# Minibinder design review: glutathionylspermidine synthase

The target is a glutathionylspermidine synthase from Pseudomonadota, or possibly one domain of it. Its site combines a hydrophobic patch with acidic side chains and histidines.

Target sequence: MQRRAFTPRPHWQQRCEEIGFHFHSVGGEYWDESAAYHFSLAQAEHLEEVIQELHQRCLDTVDWIVANDYFEPFALSPLATDLIRASWQRGDRSLYGRFDFSWGGNGEPKLLEYNADTPTGLIETSVAQWFWLKDMLPHADQFNSVHEKLLAGWKSWASSLQPQAGLHFCAMEGNDEDIGNTLYLMDVAHQAGVPVKFLPIEAIGYDRERRCFVDQAGDAIQDCFKLYPWEWLCQDEFAEFLPASNIRFIEPAWKLLLSSKAILPLLWQRYPDHPNLLPASFSPDLGNAYVRKPLYSREGENISVYDGIRALETDGHYGEGRYIYQAFAPLPRFDDRYAVLGGWVINGEAAGLGIREDATLITRNTSRFVPHYID

Starting binder, 67 residues: MKIDETEYFEYPGYKDPEELERLIERFKREFEREDRAGNLTPSERFYNKYLLRKMEKHLKELREEQR

The two are predicted to dock like this:
């Protein structure tokens, strides 16, 4: 694994826009094709195996949590717990998720967290870096079957959807990255022959007579993709109506267990010494080098890193909510950047690799997406 | 057939409300043309409406700053 310098494509911004990737310059410098990460085939295949195996460990752990009613570590309301249990017992389908790893290409990838509840970075991984590869290195390969697996996933789902209602896609307006990722998924569903409709989260209504959620036209929302965290939805004023409604969400409520940082200590307890897990605990008992993470947050928020010498902290409130502790695994450094490997699970299968890098160990305002290739 | 969006992404850098208003009117014409022609997917239709709303919000803010 090596970070290699590249000359950006002529008119690369227009190239991104032509494929529907409009937020390429969010924060000033986001999509960065002045570099790319080189992997060997063996490294890419190893990462694929790790993603696939960890996903299965995650599913087994969800099953164990539900079977043993072990929800207390997640600090959830009874409403959230009931939604989670019901969605798992029904077998509600999951479409996608992203593992974040620390790995420099030697030894074992280390799981930092699982963004299991509608992660972002999808169009960048699936489409943007693929077209970059075809333009710049047409004979090289890439760990990227994301689009094909998403298309197959939607096609397999289409027979169970309500044909006249279609599939609603929901996000908050005002975040261009969230909008862009939601629209990409909506476009793939459209390619799969699914009737699709976008609805701002803020515009969801509830019809008390029909006991269902409705869109702006008054049509029932039956199948809904939401780019909106389950932990927020369960605290919204409409949450009390969720159990009585027939609404089915993508991602399902049980994905909340995997997106919570509380899953990390439970995975360690169930699979101690697993080569791809870090020691993790609900107590500050990991010695001199650890990361303190809140149970629920956007990436990079309220994280404290102690490397055995000093602490690095992000904005947040100590003493509010609950935390987990995870052994410190330094991100690999390439030039003046630190890399985080995003391993994608699509339709239950390891499907691709997206790489983000930052100038600091905790990703904030300087985060960039950088393509990868295999030769 | 599709709208070249590169110029319209520069809308946040506009300081003159009259120049921005001309940009917005050109965008509306192009969007309506492509929409009538059936050249836009559902995602593209939504995104163009979303971009238009952002440009109009910026225009409103520029006019309020001039008061």
């Amino acid at each position: 694994m090596q970070r290699r310098a590249f000359t950006p494509r002529p008119h690369w911004q227009q190239r991104c826009e032509e494929i529907g990737f409009h937020f390429h310059s969010v924060g000033g410098e986001y999509w960065d094709e002045s570099a790319a990460y080189h992997f060997s085939l063996a490294q890419a295949e190893h990462l694929e195996e790790v993603i696939q195996e960890l996903h299965q460990r995650c599913l087994d752990t969800v099953d164990w949590i539900v079977a043993n009613d072990y929800f207390e570590p997640f600090a959830l309301s009874p409403l959230a717990t009931d939604l989670i249990r019901a969605s798992w017992q029904r077998g509600d389908r999951s479409l996608y998720g992203r593992f974040d790893f620390s790995w420099g290409g030697n030894g074992e990838p280390k799981l930092l967290e699982y963004n299991a509840d509608t992660p972002t970075g999808l169009i960048e991984t699936s489409v943007a870096q693929w077209f970059w590869l075809k333009d710049m290195l047409p004979h090289a390969d890439q760990f990227n079957s994301v689009h094909e697996k998403l298309l197959a996933g939607w096609k397999s789902w289409a027979s169970s959807l309500q044909p006249q209602a279609g599939l609603h896609f929901c996000a908050m307006e005002g975040n261009d990255e969230d909008i862009g990722n939601t629209l990409y998924l909506m476009d793939v569903a459209h390619q799969a022959g699914v009737p699709v409709k976008f609805l701002p989260i803020e515009a969801i209504g509830y019809d008390r007579e029909r006991r269902c959620f409705v869109d702006q036209a008054g049509d029932a929302i039956q199948d809904c993709f939401k780019l909106y965290p389950w932990e927020w939805l369960c605290q919204d004023e409409f949450a009390e109506f969720l159990p009585a409604s027939n609404i089915r969400f993508i991602e399902p409520a049980w994905k909340l267990l995997l997106s919570s940082k509380a899953i990390l200590p439970l995975l360690w307890q169930r699979y101690p010494d697993h080569p791809n897990l870090l020691p993790a605990s609900f107590s500050p008992d990991l010695g001199n080098a650890y990361v303190r993470k809140p149970l629920y947050s956007r990436e990079g928020e309220n994280i404290s890193v102690y490397d055995g010498i000093r602490a690095l902290e992000t904005d947040g409130h100590y003493g509010e909510g609950r935390y987990i502790y995870q052994a410190f695994a330094p991100l690999p450094r390439f030039d003046d950047r630190y890399a985080v490997l995003g391993g994608w699970v699509i339709n239950g299968e390891a499907a691709g690799l997206g790489i983000r890098e930052d100038a600091t160990l905790i990703t904030r305002n300087t985060s960039r997406f950088v393509p990868h290739y295999i030769d | 057939m599709k709208i070249d969006e590169t110029e319209y992404f520069e809308y946040p850098g506009y300081k003159d409300p009259e120049e921005l208003e001309r940009l917005i009117e050109r965008f509306k014409r192009e969007f309506e043309r492509e929409d009538r022609a059936g050249n836009l997917t559902p995602s593209e239709r939504f995104y163009n409406k979303y971009l238009l709303r952002k440009m109009e919000k910026h225009l409103k803010e520029l006019r309020e700053e001039q008061r």

Binder helix 1 meets target Glu17 and His22. Helix 3 covers target Ile179, Leu183, Val196 and Phe198, reaching Asp187 and His190 at one end and Glu173 and Asp176 at the other.

All structures and binding outcomes here are computed rather than measured. Each trial modifies the working design, the best so far, and is compared with it.

## 1. Tyr50Leu

Tyr50Leu presumably makes the binder inferior to the starting design in predicted binding, and is dropped. Tyr50 rests against target Glu173 and Ile179 and hydrogen-bonds to Asp176. Leucine cannot make that bond, which may be why the variant has no reliable placement.

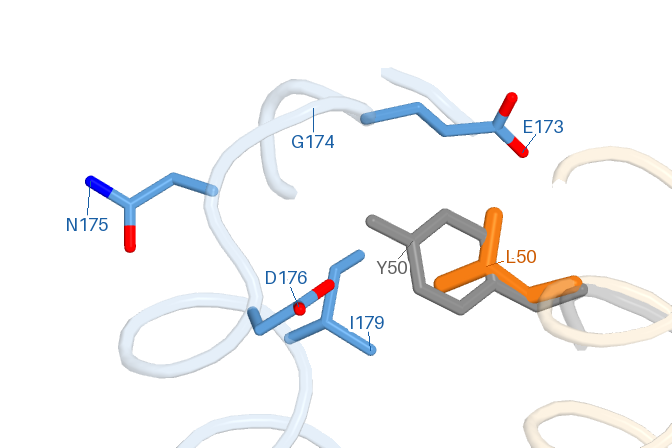
Tyr50Leu overlaid on the earlier pose, with the old side chain gray, the new one orange, and target Glu173, Asp176 and Ile179 blue. Throughout, dashed lines are the polar contacts of just the one model drawn; only those that persist from model to model count as bonds in the text.

## 2. Ser43Asn

The expectation is that Ser43Asn weakens binding, so serine stays. Ser43 lies against target Leu183 and hydrogen-bonds to the backbone of Leu183 and Asp187. An amide may fit that geometry poorly, but the variant's pose is too uncertain to tell.

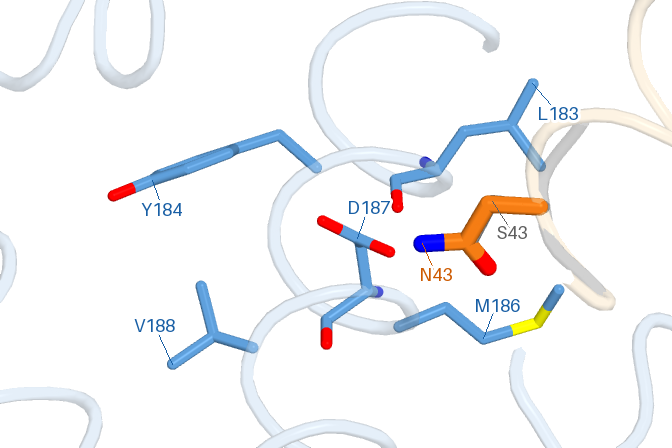
Ser43Asn overlaid on the earlier pose, near target Leu183 and Asp187.

## 3. Phe46Glu

Per the model, binding after Phe46Glu moves upward, and the change is kept. Both side chains contact target Leu183 and Phe198, but glutamate trades Ile179 for Met186, while binder Tyr50 gains contact with target Gly174. Glutamate's methylenes may supply enough packing without a ring's bulk.

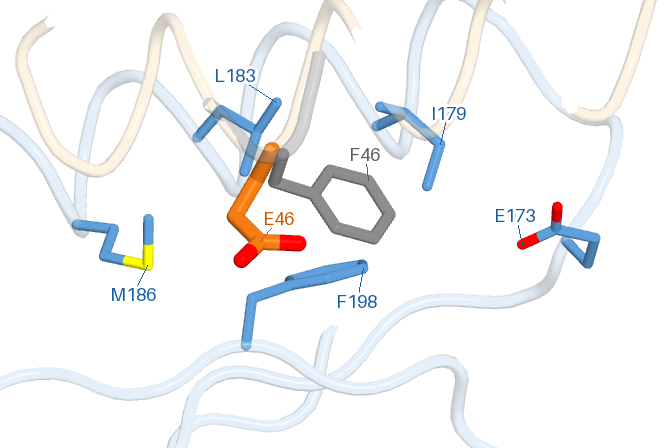
Phe46Glu among target Ile179, Leu183, Met186 and Phe198.

## 4. Tyr47Trp

The Tyr47Trp variant is predicted to bind far worse and is set aside. Tyr47 sits against target His22 and Leu183, whereas tryptophan yields no dependable pose. The larger indole may not fit between them.

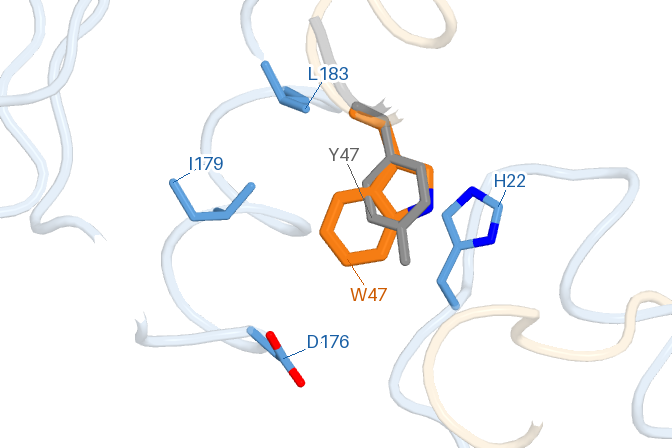
Tyr47Trp overlaid on the earlier pose, near target His22 and Leu183.

## 5. Glu5Tyr

Modelling Glu5Tyr suggests better binding, and it joins the working design. In helix 1, Glu5 hydrogen-bonds to target His22 but brings negative charge close to Glu17. Tyrosine leans on His22 instead, plausibly adding ring contact while relieving repulsion.

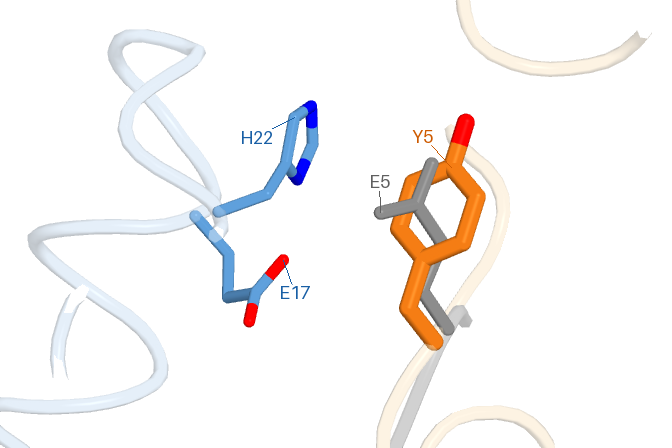
Glu5Tyr beside target Glu17 and His22.

## 6. Glu46Tyr

With Glu46Tyr, the complex is expected to form less readily, so glutamate stays. Tyrosine keeps target Leu183 and Phe198, loses Met186 and hydrogen-bonds to Glu173. Binder Thr41 also gains contacts with target Asp187 and His190. Both aromatic residues tried at position 46 miss Met186, which may matter more than these additions.

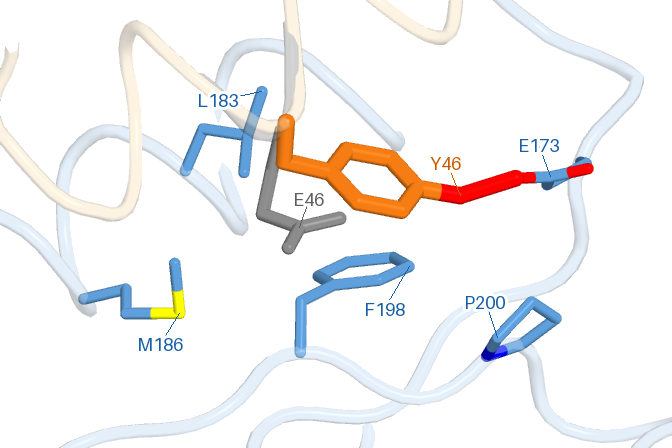
Glu46Tyr among target Glu173, Leu183, Met186 and Phe198.

## 7. Phe9Asn

Phe9Asn makes the binder superior to the working design in predicted binding, and is carried forward. Ring packing against target Glu17 and His22 gives way to a hydrogen bond with Glu17. An amide seems to suit this polar spot, even though binder Asp4 now approaches target Glu17 and binder Tyr47 leaves target Leu183.

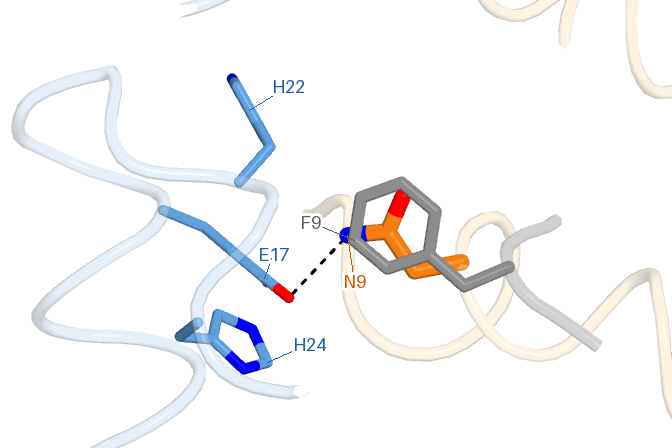
Phe9Asn beside target Glu17, His22 and His24.

## 8. Tyr5Arg and Lys54Arg

The prediction is that Tyr5Arg with Lys54Arg weakens binding greatly, and neither is kept. Arg5 only grazes target Glu17 and His22, giving up tyrosine's packing. In helix 3, Arg54 contacts target Gly174 in place of lysine's salt bridge to Asp176. Either loss could be responsible.

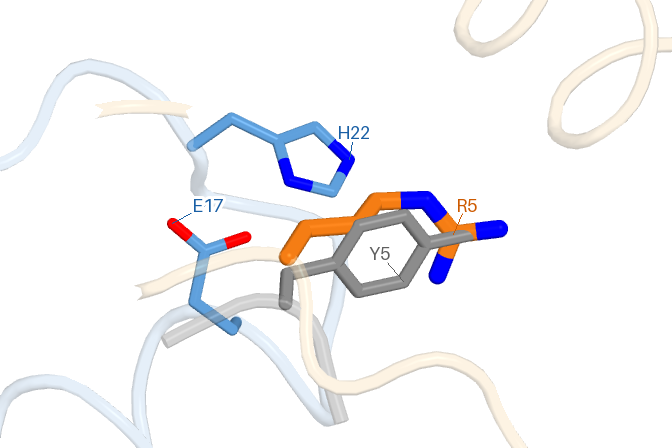
Tyr5Arg beside target Glu17 and His22.

## 9. Tyr5Phe and Ser43Met

Modelled binding after Tyr5Phe and Ser43Met moves neither clearly up nor down, so the working design stands. Phe5 preserves ring contact with target His22. Met43 still touches target Leu183 and Asp187 but lacks serine's hydrogen bonds. Both hydroxyls may be dispensable, although opposing effects could be cancelling.

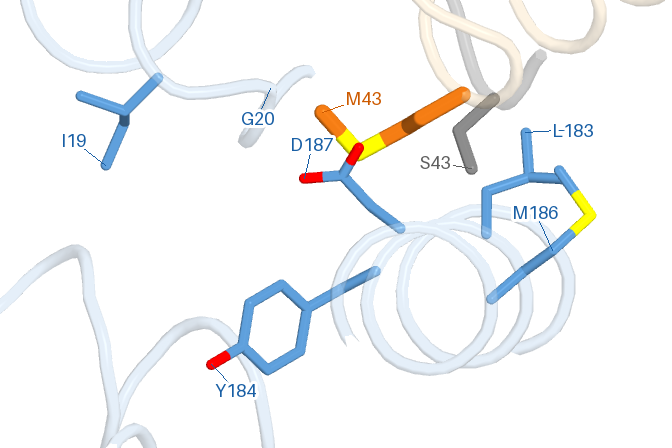
Ser43Met near target Leu183, Met186 and Asp187.

## 10. Arg53Asp

The Arg53Asp variant binds worse in the model and is dropped. Arg53 forms a salt bridge with target Glu173, while aspartate finds no lasting contact and probably repels that acid. Binder Glu46 and Tyr50 also lose their packing against target Met186 and Glu173, respectively.

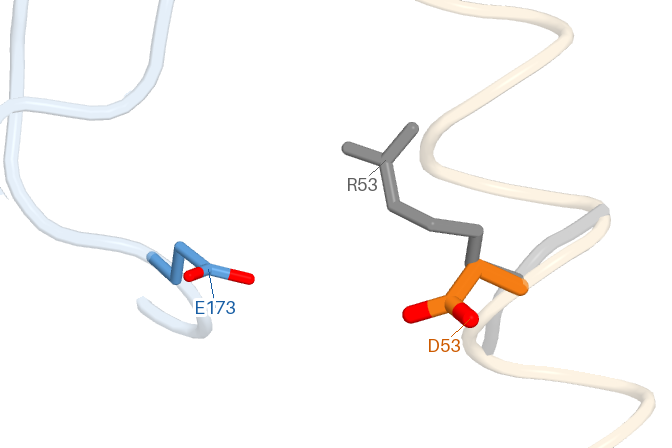
Arg53Asp with target Glu173.

## 11. Asp4Asn and Ser43Gly

Modelling Asp4Asn with Ser43Gly suggests better binding, and both are kept. Asn4, in a binder loop, removes a negative charge near target Glu17 and just brushes Gln14. Gly43 gives up serine's contacts but bonds to target Asp187 through its own backbone. Binder Asn9 and Thr41 gain hydrogen bonds to target His22 and Asp187, respectively. Reduced repulsion or a closer approach could help, but neither change is tested alone.

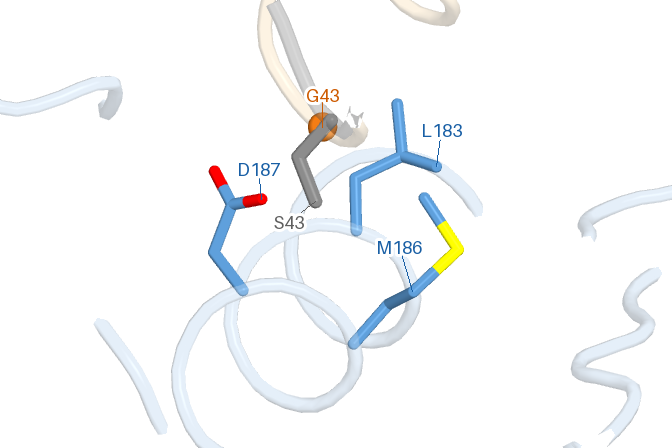
Ser43Gly near target Leu183, Met186 and Asp187.

## 12. Tyr5Glu and Pro42Ser

With Tyr5Glu and Pro42Ser, the complex is predicted to form far less readily, and both are discarded. Tyr5 rests on target Glu17 and His22, and Pro42, at the start of helix 3, on target His190 and Val196. The variant cannot be placed with confidence, perhaps because two separate anchors are disturbed at once.

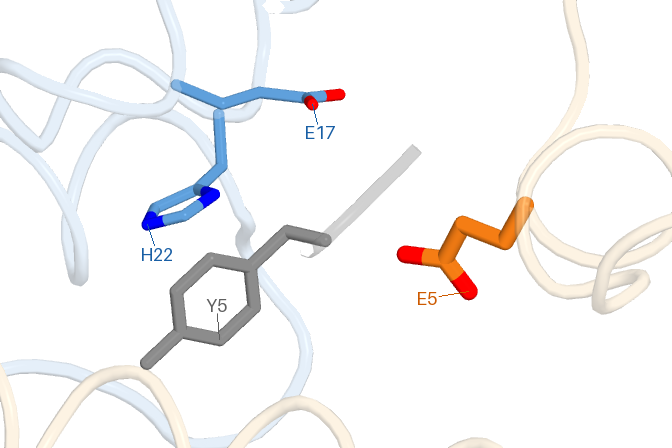
Tyr5Glu overlaid on the earlier pose, beside target Glu17 and His22.

## 13. Thr6Arg

Thr6Arg leaves predicted binding on par with the working design and is not adopted. Arginine retains the backbone hydrogen bond to target Glu17, replaces threonine's side-chain bond with a salt bridge, and lies along target Gln13, Gln14 and Glu17. The cost of ordering a long side chain may offset these contacts.

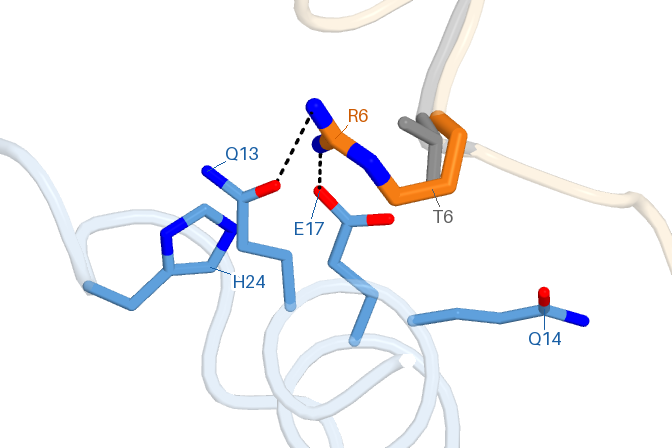
Thr6Arg near target Gln13, Gln14 and Glu17.

## 14. Tyr5Ser

The expectation is that Tyr5Ser weakens binding, so tyrosine stays. Serine hydrogen-bonds to target Glu17 and His22 instead of covering them, and binder Asn9 loses its bond to His22. Ring packing appears more valuable here than small polar contacts.

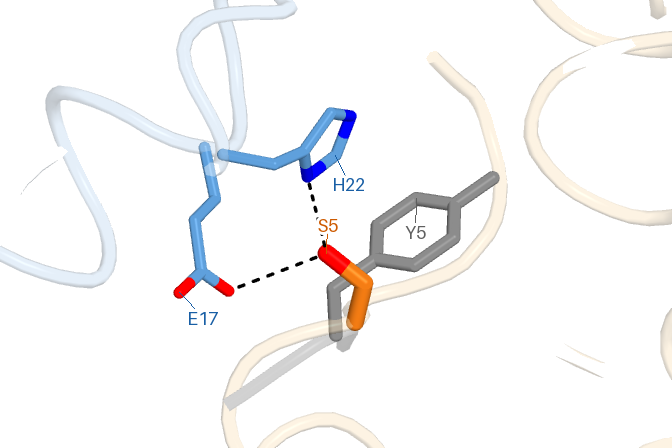
Tyr5Ser beside target Glu17 and His22.

## The resulting design

The best design overall comes from trial 11 and carries Asp4Asn, Glu5Tyr, Phe9Asn, Ser43Gly and Phe46Glu. It is predicted to bind far better than the start, with a confidently modelled interface.

Final sequence: MKINYTEYNEYPGYKDPEELERLIERFKREFEREDRAGNLTPGEREYNKYLLRKMEKHLKELREEQR

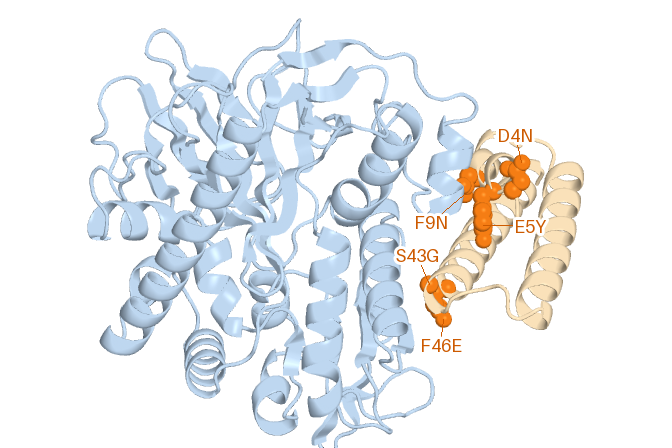
The final complex, with the target pale blue, the binder pale orange and side chains that differ from the start as orange spheres.

## What the target wants

Against target Glu17 and His22, the predictions favor an aromatic ring at binder position 5, threonine or arginine at 6, and a hydrogen-bonding amide at 9. Acids at 4 and 5 seem best avoided, though the evidence for 4 comes from a paired change.

Over the hydrophobic patch, they favor glutamate over phenylalanine or tyrosine at binder position 46, and tyrosine over tryptophan at 47. Pro42 and Gly43 belong to the preferred arrangement, but neither contribution is isolated. Size alone does not explain position 43, where asparagine fares poorly yet methionine is tolerated alongside Tyr5Phe.

Facing target Glu173 and Asp176, the predictions favor binder Tyr50 for packing and hydrogen bonding, with Arg53 and Lys54 supplying salt bridges. They argue against leucine at 50 and an acid at 53, and suggest that arginine may not preserve lysine's bridge at 54.